# Side-chain requirements of a minibinder against a Micrococcales NUDIX hydrolase

The starting design is an 86-residue helical minibinder that lies against a NUDIX hydrolase from Micrococcales. All structures and binding effects described here come from computation, and none has been measured in the laboratory.

Target sequence: MSPSMVIAAGGIVVRVRAHGPELVLIHRPKYDDWSLPKGKVDPGEGIADAALREVEEETALRCELGDYVGTIVYTDETDSPKRTHYWLMSVVGERDFVPNREIDGRRWVSIDDATALLRRAEDRSLLDVITPAVALP

Starting design: MSLEELLEILKSGDLTPKEISEAIAILEDFVVDVKAGKVPDPPEVVANAKTMQKVFEKYADDGKMSKFELENVNKMLDSLIDYFER

Backbone model:
Amino acid sequence: MSPSMVIAAGGIVVRVRAHGPELVLIHRPKYDDWSLPKGKVDPGEGIADAALREVEEETALRCELGDYVGTIVYTDETDSPKRTHYWLMSVVGERDFVPNREIDGRRWVSIDDATALLRRAEDRSLLDVITPAVALP
Amino acid sequence: MSLEELLEILKSGDLTPKEISEAIAILEDFVVDVKAGKVPDPPEVVANAKTMQKVFEKYADDGKMSKFELENVNKMLDSLIDYFER
């Protein structure tokens, strides 16, 4: 029996462009997919701090914490169940993005394009929740 | 952490916006755990959830939460109330 849930945290990093809001996805070569940046919360680490740290590690974007969005429970038969908390974020600094074996792409995409790229329905449902929040100035 | 313990932290009245957002994340963990059967019959959950809505409303009135965050947390609390009042 495995009663422990893996706790992760991530971010929906948003910027506003003339054509509307865009958000950041990262590409994982192992799965050949695009997903929201996230990672495990370290022991003793605050969940929001983990979200900011993991976003910077995976996207090279240093961010300011925005509104809490929600939690997605991911169930994968090959991995332990995971619960990921997501915050809205805005960029306050940027380093050069350096691809590695785990994350080899970073892309700013419209909400519509993100909906098409995100493989999991749970991730797409987060976009429905945030659309009113990111459409307003 | 129990719902009552979280409520007492919130009622202290002096949380920053970051601390409030982390409390919301903890609340969602609690809601998920309850619906998964990991927290059997939490005591006074409906009363505590309703009180928590009032506390979050005050934080939003004080400018420490956005309307988006308040709507989100109220949906969490409504779902918890509905779960036990059905």

The binder's second helix runs across the target's strands, passing Trp87, His85, Thr71 and Arg83, and reaches the target helix bearing Ala48 and Asp49. Its fourth helix lies beside the target's Asp67, Tyr68 and Val69. Each variant is made from, and compared with, the best design so far, called the incumbent. Edits always refer to binder positions.

(1) The edit p.Glu28Met, in the second helix, is predicted to be advantageous. The glutamate hydrogen-bonds to the target's Tyr68 and the backbone of Thr71, and rests against Gly70 and Thr71. Methionine gives up those bonds and packs against Tyr68 and Thr71, while the binder's Glu22 gains contact with the target's Gly46 and a hydrogen bond to the Ile47 backbone. A flexible nonpolar chain probably suits this spot because it covers the aromatic ring without the cost of burying a charge. The variant becomes the incumbent.

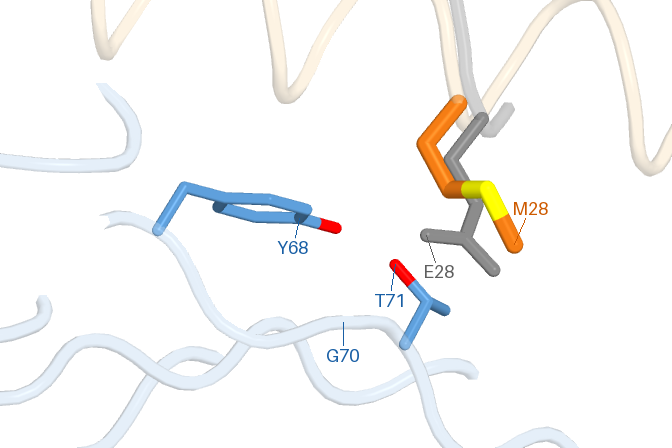
Close-up of p.Glu28Met beside the target's Tyr68, Gly70 and Thr71, with the old side chain in gray, the new one in orange and target residues in blue. Only one of the repeated predictions is pictured each time, with dashes for its possible hydrogen bonds; the discussion ignores those that don't recur across predictions.

(2) One position along, p.Asp29Ile is strongly disfavored by the calculation. The aspartate forms a salt bridge with the target's Arg83 and a hydrogen bond with His85, and an isoleucine side chain can supply neither. The variant yields no reliable model of the complex, so the loss of these interactions is only a likely explanation. Asp29 stays.

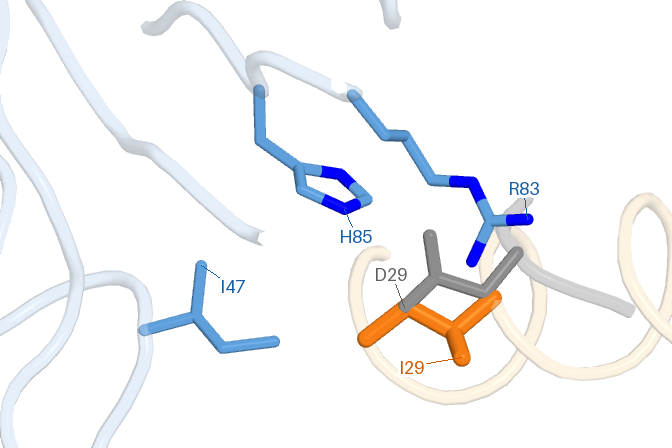
Position 29 in p.Asp29Ile, with the target's Ile47, Arg83 and His85.

(3) Lengthening a side chain further along that helix, p.Val32Leu is expected to help. Valine touches the target's Val73 and Arg83, and leucine reaches Thr71 as well. Meanwhile the binder's Met28 moves from Thr71 onto the target's His85. The extra carbon appears to fill out a nonpolar patch on the strands, and the new incumbent carries both Met28 and Leu32.

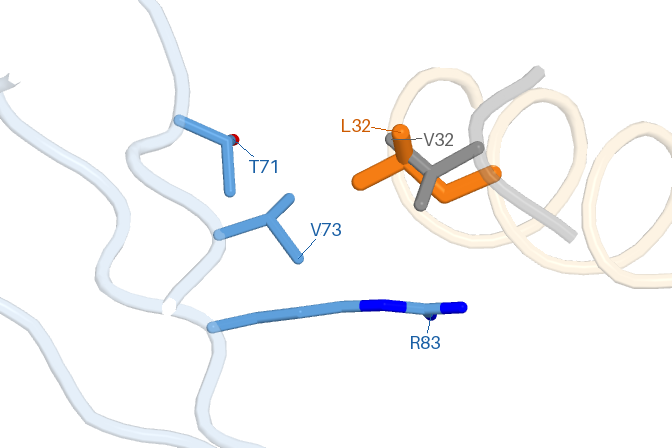
The edit p.Val32Leu against the target's Thr71, Val73 and Arg83.

(4) For p.Glu22Leu, the predicted effect is strongly negative. The glutamate, on the second helix, lies against the target's Gly46 and Ile47 and hydrogen-bonds to the backbone of Ile47 and Ala48. Leucine keeps only a contact with Ile47, and the binder's Ser21 and Ala25 lose their packing on the target's Trp87 and Ile47, respectively. Backbone NH groups at the start of a helix lack partners within it, so the carboxylate plausibly caps this target helix in a way no hydrocarbon can. The edit is discarded.

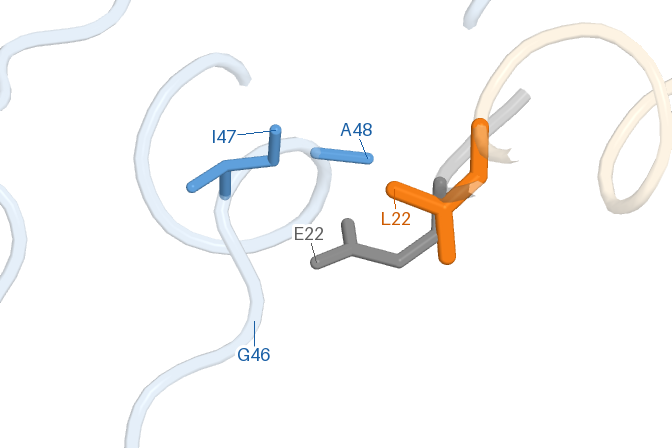
The target's Gly46, Ile47 and Ala48 around p.Glu22Leu.

(5) The edit p.Leu32Gln is predicted to be very damaging. Of the leucine's partners on the target, glutamine retains Arg83 and loses Thr71 and Val73. The binder's Met28 slips from the target's His85 back to Thr71. A polar amide seems a poor cover for the methyl groups on this patch, and Leu32 is retained.

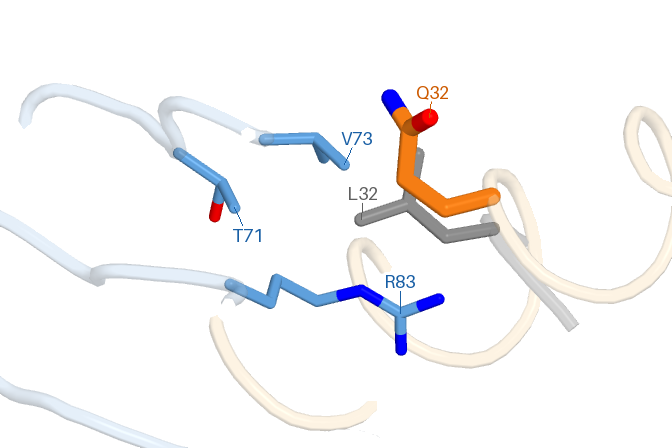
Close-up of p.Leu32Gln with the target's Thr71, Val73 and Arg83.

(6) At the next position, p.Asp33His is expected to hurt considerably. Asp33 forms a salt bridge with the target's Arg83, whereas histidine makes only marginal contact with it. Other contacts lapse too, including that of the binder's Met28 with the target's His85. A largely neutral ring presumably cannot stand in for the negative charge, so the incumbent is unchanged.

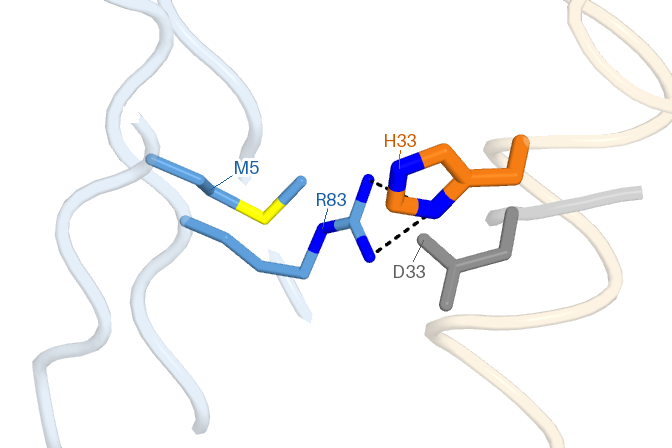
The edit p.Asp33His near the target's Met5 and Arg83.

(7) The edit p.Leu27Ala is predicted to be tolerated, with no clear gain or loss. Although position 27 belongs to the second helix, neither side chain has a persistent contact with the target, which may explain the indifference. The binder's Asn72 and Met76 lose contacts with the target's Tyr68, without evident cost. Leu27 remains.

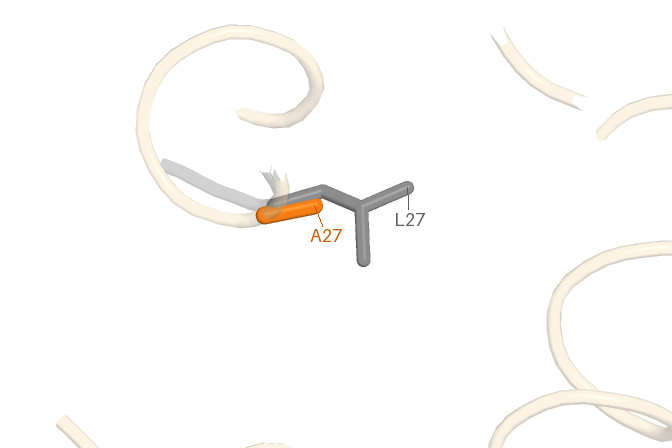
Position 27 in p.Leu27Ala, with no target residue near enough to draw.

(8) In the fourth helix, p.Glu69Leu is disfavored by the calculation. The glutamate sits against the target's Asp67, a like charge, but also hydrogen-bonds to the Tyr68 backbone. Leucine removes the repulsion and packs on Tyr68, yet it forfeits that bond, and the binder's Asn72 loses its own bond to the same backbone. The hydrogen bonding apparently outweighs the awkward charge pairing, and Glu69 is kept.

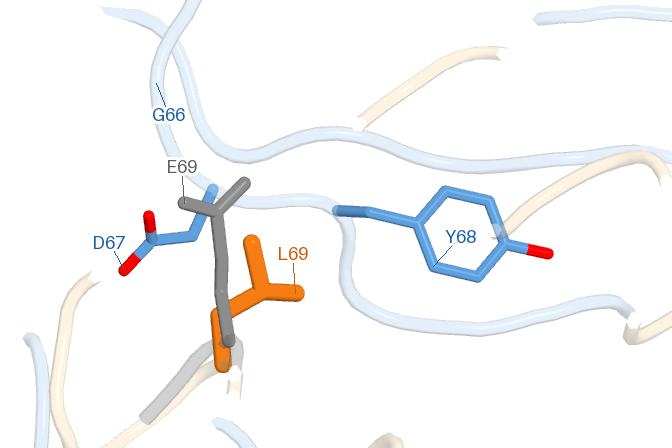
The edit p.Glu69Leu alongside the target's Gly66, Asp67 and Tyr68.

(9) The predicted effect of p.Asp33Pro is severely negative. The salt bridge to the target's Arg83 becomes impossible, and no dependable binding arrangement emerges. Proline lacks a backbone NH and may also distort the second helix, although the poor result with histidine suggests that losing the charge is harmful in itself. The variant is set aside.

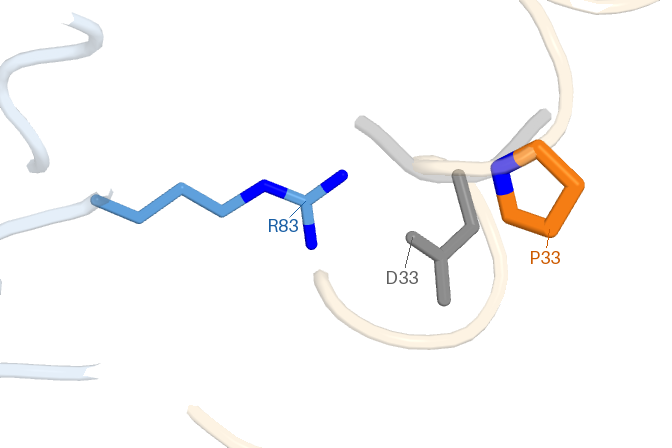
The p.Asp33Pro variant superimposed on the earlier design's pose, beside the target's Arg83.

(10) Exchanging an acid for its amide, p.Glu22Gln is expected to hurt. Glutamine rests on the target's Ala48 but reproduces none of the glutamate's hydrogen bonds to the Ile47 and Ala48 backbone. The binder's Ser21 also leaves the target's Trp87. The penalty is smaller than with leucine, which suggests that polarity counts for something but that this helix end prefers a true negative charge. Glu22 stays.

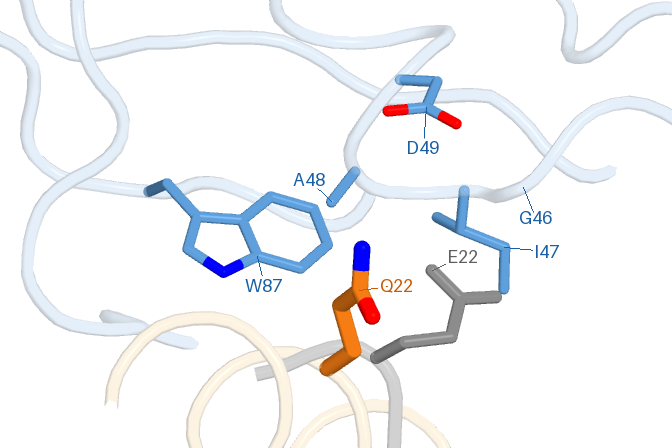
Close-up of p.Glu22Gln with the target's Gly46, Ile47, Ala48, Asp49 and Trp87.

(11) Early in the second helix, p.Lys18Ala is predicted to be damaging. Lysine forms a salt bridge with the target's Asp49, while the short, uncharged alanine has no lasting contact. Since nothing else at the interface changes, the missing charge pair is the likely cause, and the edit is not adopted.

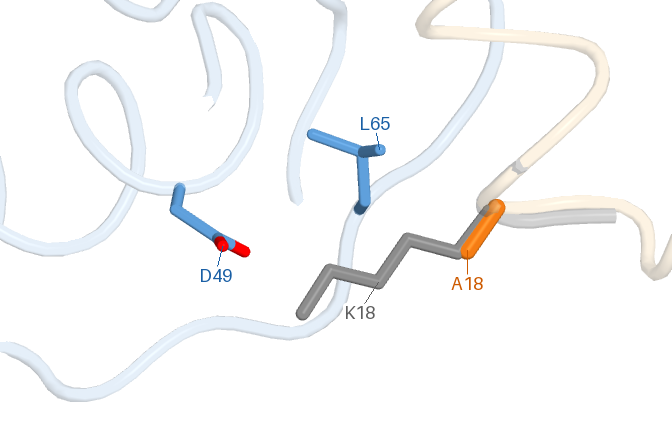
The edit p.Lys18Ala with the target's Asp49 and Leu65.

(12) The calculation heavily disfavors p.Asp29Gln. Glutamine still hydrogen-bonds to the target's His85 and packs against it, but the salt bridge to Arg83 disappears, as does the bond from the binder's backbone to that arginine. The binder's Ala25 and Leu32 also lose contact with the target's Ile47 and Val73, respectively. Satisfying the histidine alone seems insufficient, and the incumbent keeps its aspartate.

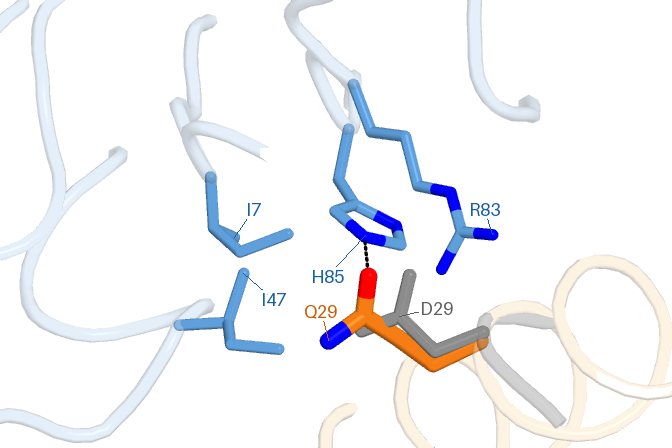
Position 29 in p.Asp29Gln, among the target's Ile7, Ile47, Arg83 and His85.

(13) With p.Asn72Leu, in the fourth helix, the predicted effect is negative. The asparagine hydrogen-bonds to the backbone of the target's Tyr68 and Val69. Leucine merely packs on Tyr68, and the binder's Met76 loses its contact with that residue. As at position 69, nonpolar contact appears to be a poor exchange for bonds to this exposed backbone. Asn72 is retained.

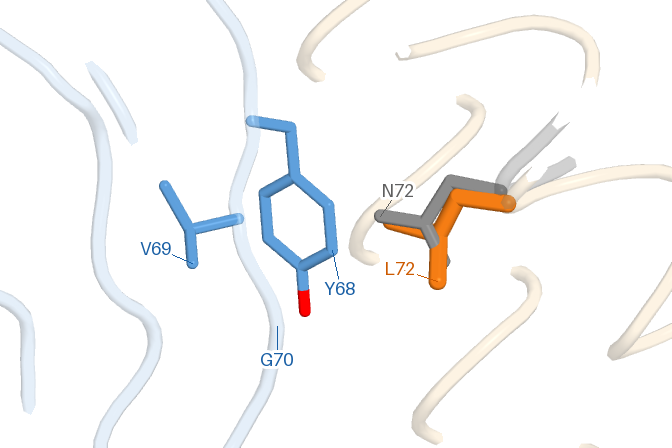
The edit p.Asn72Leu beside the target's Tyr68, Val69 and Gly70.

(14) The edit p.Ser21Ala, in the second helix, is favored by the calculation. In the incumbent, serine packs on the target's Trp87 without the hydrogen bond it made in the starting design. Alanine keeps the packing, and the binder's Met28 regains contact with the target's Tyr68. Removing a hydroxyl with no target partner from beside the indole ring may explain the gain, as may alanine's greater preference for helices. This variant becomes the incumbent, carrying Ala21, Met28 and Leu32.

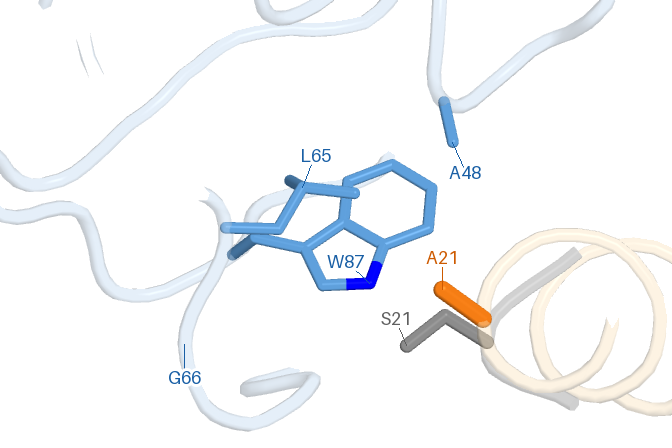
The target's Ala48, Leu65, Gly66 and Trp87 around p.Ser21Ala.

(15) A charge reversal in the third helix, p.Asp61Arg, is expected neither to help nor to hurt. Neither aspartate nor arginine engages the target consistently, so the charge here probably matters little to the interface. The edit is not carried forward.

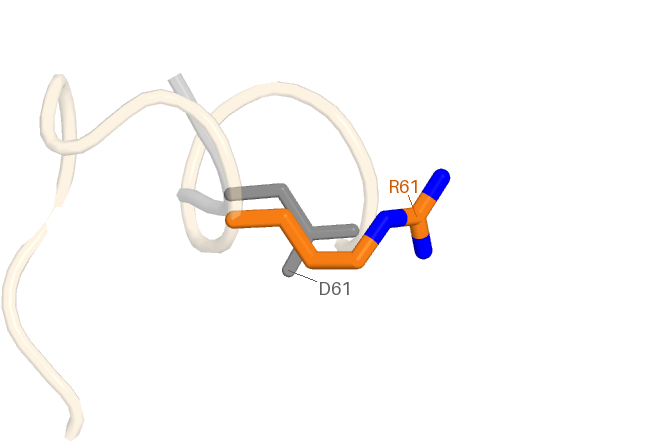
Position 61 in p.Asp61Arg, where no target residue lies close enough to be shown.

(16) The edit p.Lys18Arg is predicted to be tolerated, leaving the design about level with the incumbent. Arginine preserves the salt bridge with the target's Asp49, though not the lysine's packing against it. Taken with the alanine variant, this suggests that the position needs a positive charge on a long side chain, and that either basic residue serves. Lys18 remains.

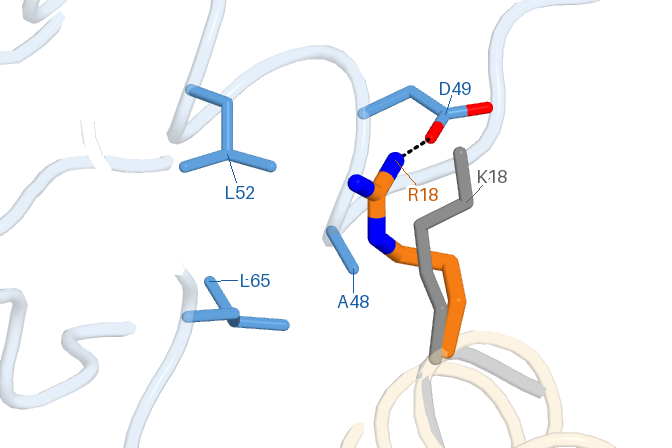
Close-up of p.Lys18Arg with the target's Ala48, Asp49, Leu52 and Leu65.

(17) The edit p.Asp29Met is expected to hurt badly. Methionine packs on the target's Ile47, and the binder's backbone still bonds to Arg83, but the salt bridge and the hydrogen bond to His85 are gone. Isoleucine, glutamine and methionine differ in shape and polarity, yet all lack a negative charge, the most plausible reason for their shared result. The incumbent stands.

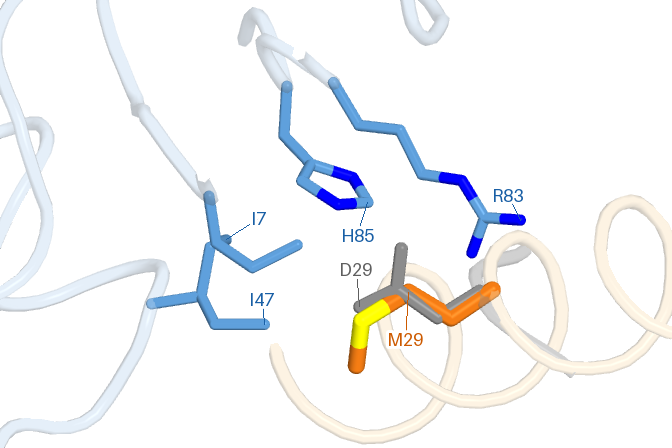
The edit p.Asp29Met among the target's Ile7, Ile47, Arg83 and His85.

(18) For p.Leu32Asn, the predicted effect is sharply negative. Leucine covers the target's Thr71, Val73 and Arg83, whereas the asparagine variant cannot be placed on the target with any certainty. There are thus no new contacts to interpret, but the outcome matches that of glutamine and points to a need for nonpolar character here. Leu32 is kept.

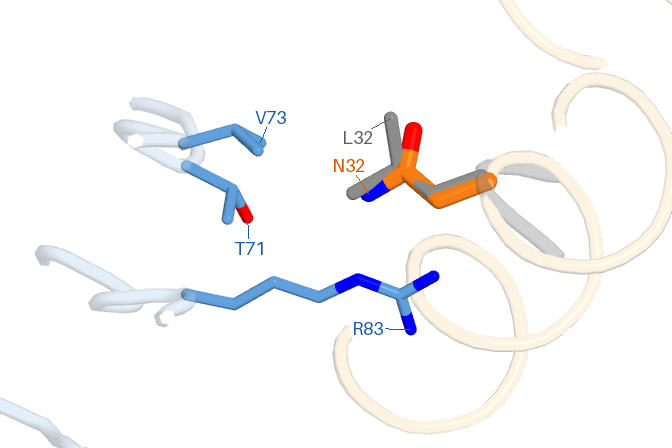
The p.Leu32Asn variant overlaid on the earlier design's pose, with the target's Thr71, Val73 and Arg83.

The best design overall is variant 14, p.Ser21Ala+p.Glu28Met+p.Val32Leu. The calculation favors it by a wide margin over the start and models its interface with confidence.

Final design: MSLEELLEILKSGDLTPKEIAEAIAILMDFVLDVKAGKVPDPPEVVANAKTMQKVFEKYADDGKMSKFELENVNKMLDSLIDYFER

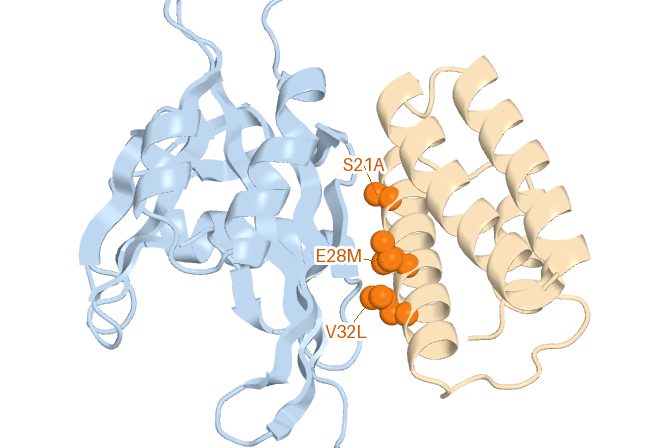
The whole final complex, with the target in pale blue, the binder in pale orange and the side chains changed from the start as orange spheres.

Against this target, the predictions favor a second helix that combines nonpolar packing with well-placed charges. The packing comes from a small alanine at binder position 21 against the target's Trp87, methionine at 28 against Tyr68 and His85, and leucine at 32 across Thr71, Val73 and Arg83. The binder's Ile24 and Ala25 adjoin these contacts but remain untested. The charges are the binder's Asp29 and Asp33 for the target's Arg83, its Glu22 for the backbone of the target's Ile47 and Ala48, and lysine or arginine at 18 for the target's Asp49. On the binder's fourth helix, Glu69 and Asn72 are preferred to leucine, apparently for their hydrogen bonds to the target backbone around Tyr68.

The predictions weigh most heavily against removing the acid at binder position 29 or 33, placing leucine at 22, or putting a polar amide at 32. The edits tried at 27 and 61, which lack stable target contacts, make little difference. Added nonpolar character is favored where the binder meets the target's rings and methyl groups, and disfavored where it displaces a salt bridge or the backbone hydrogen bonds made from positions 22, 69 and 72.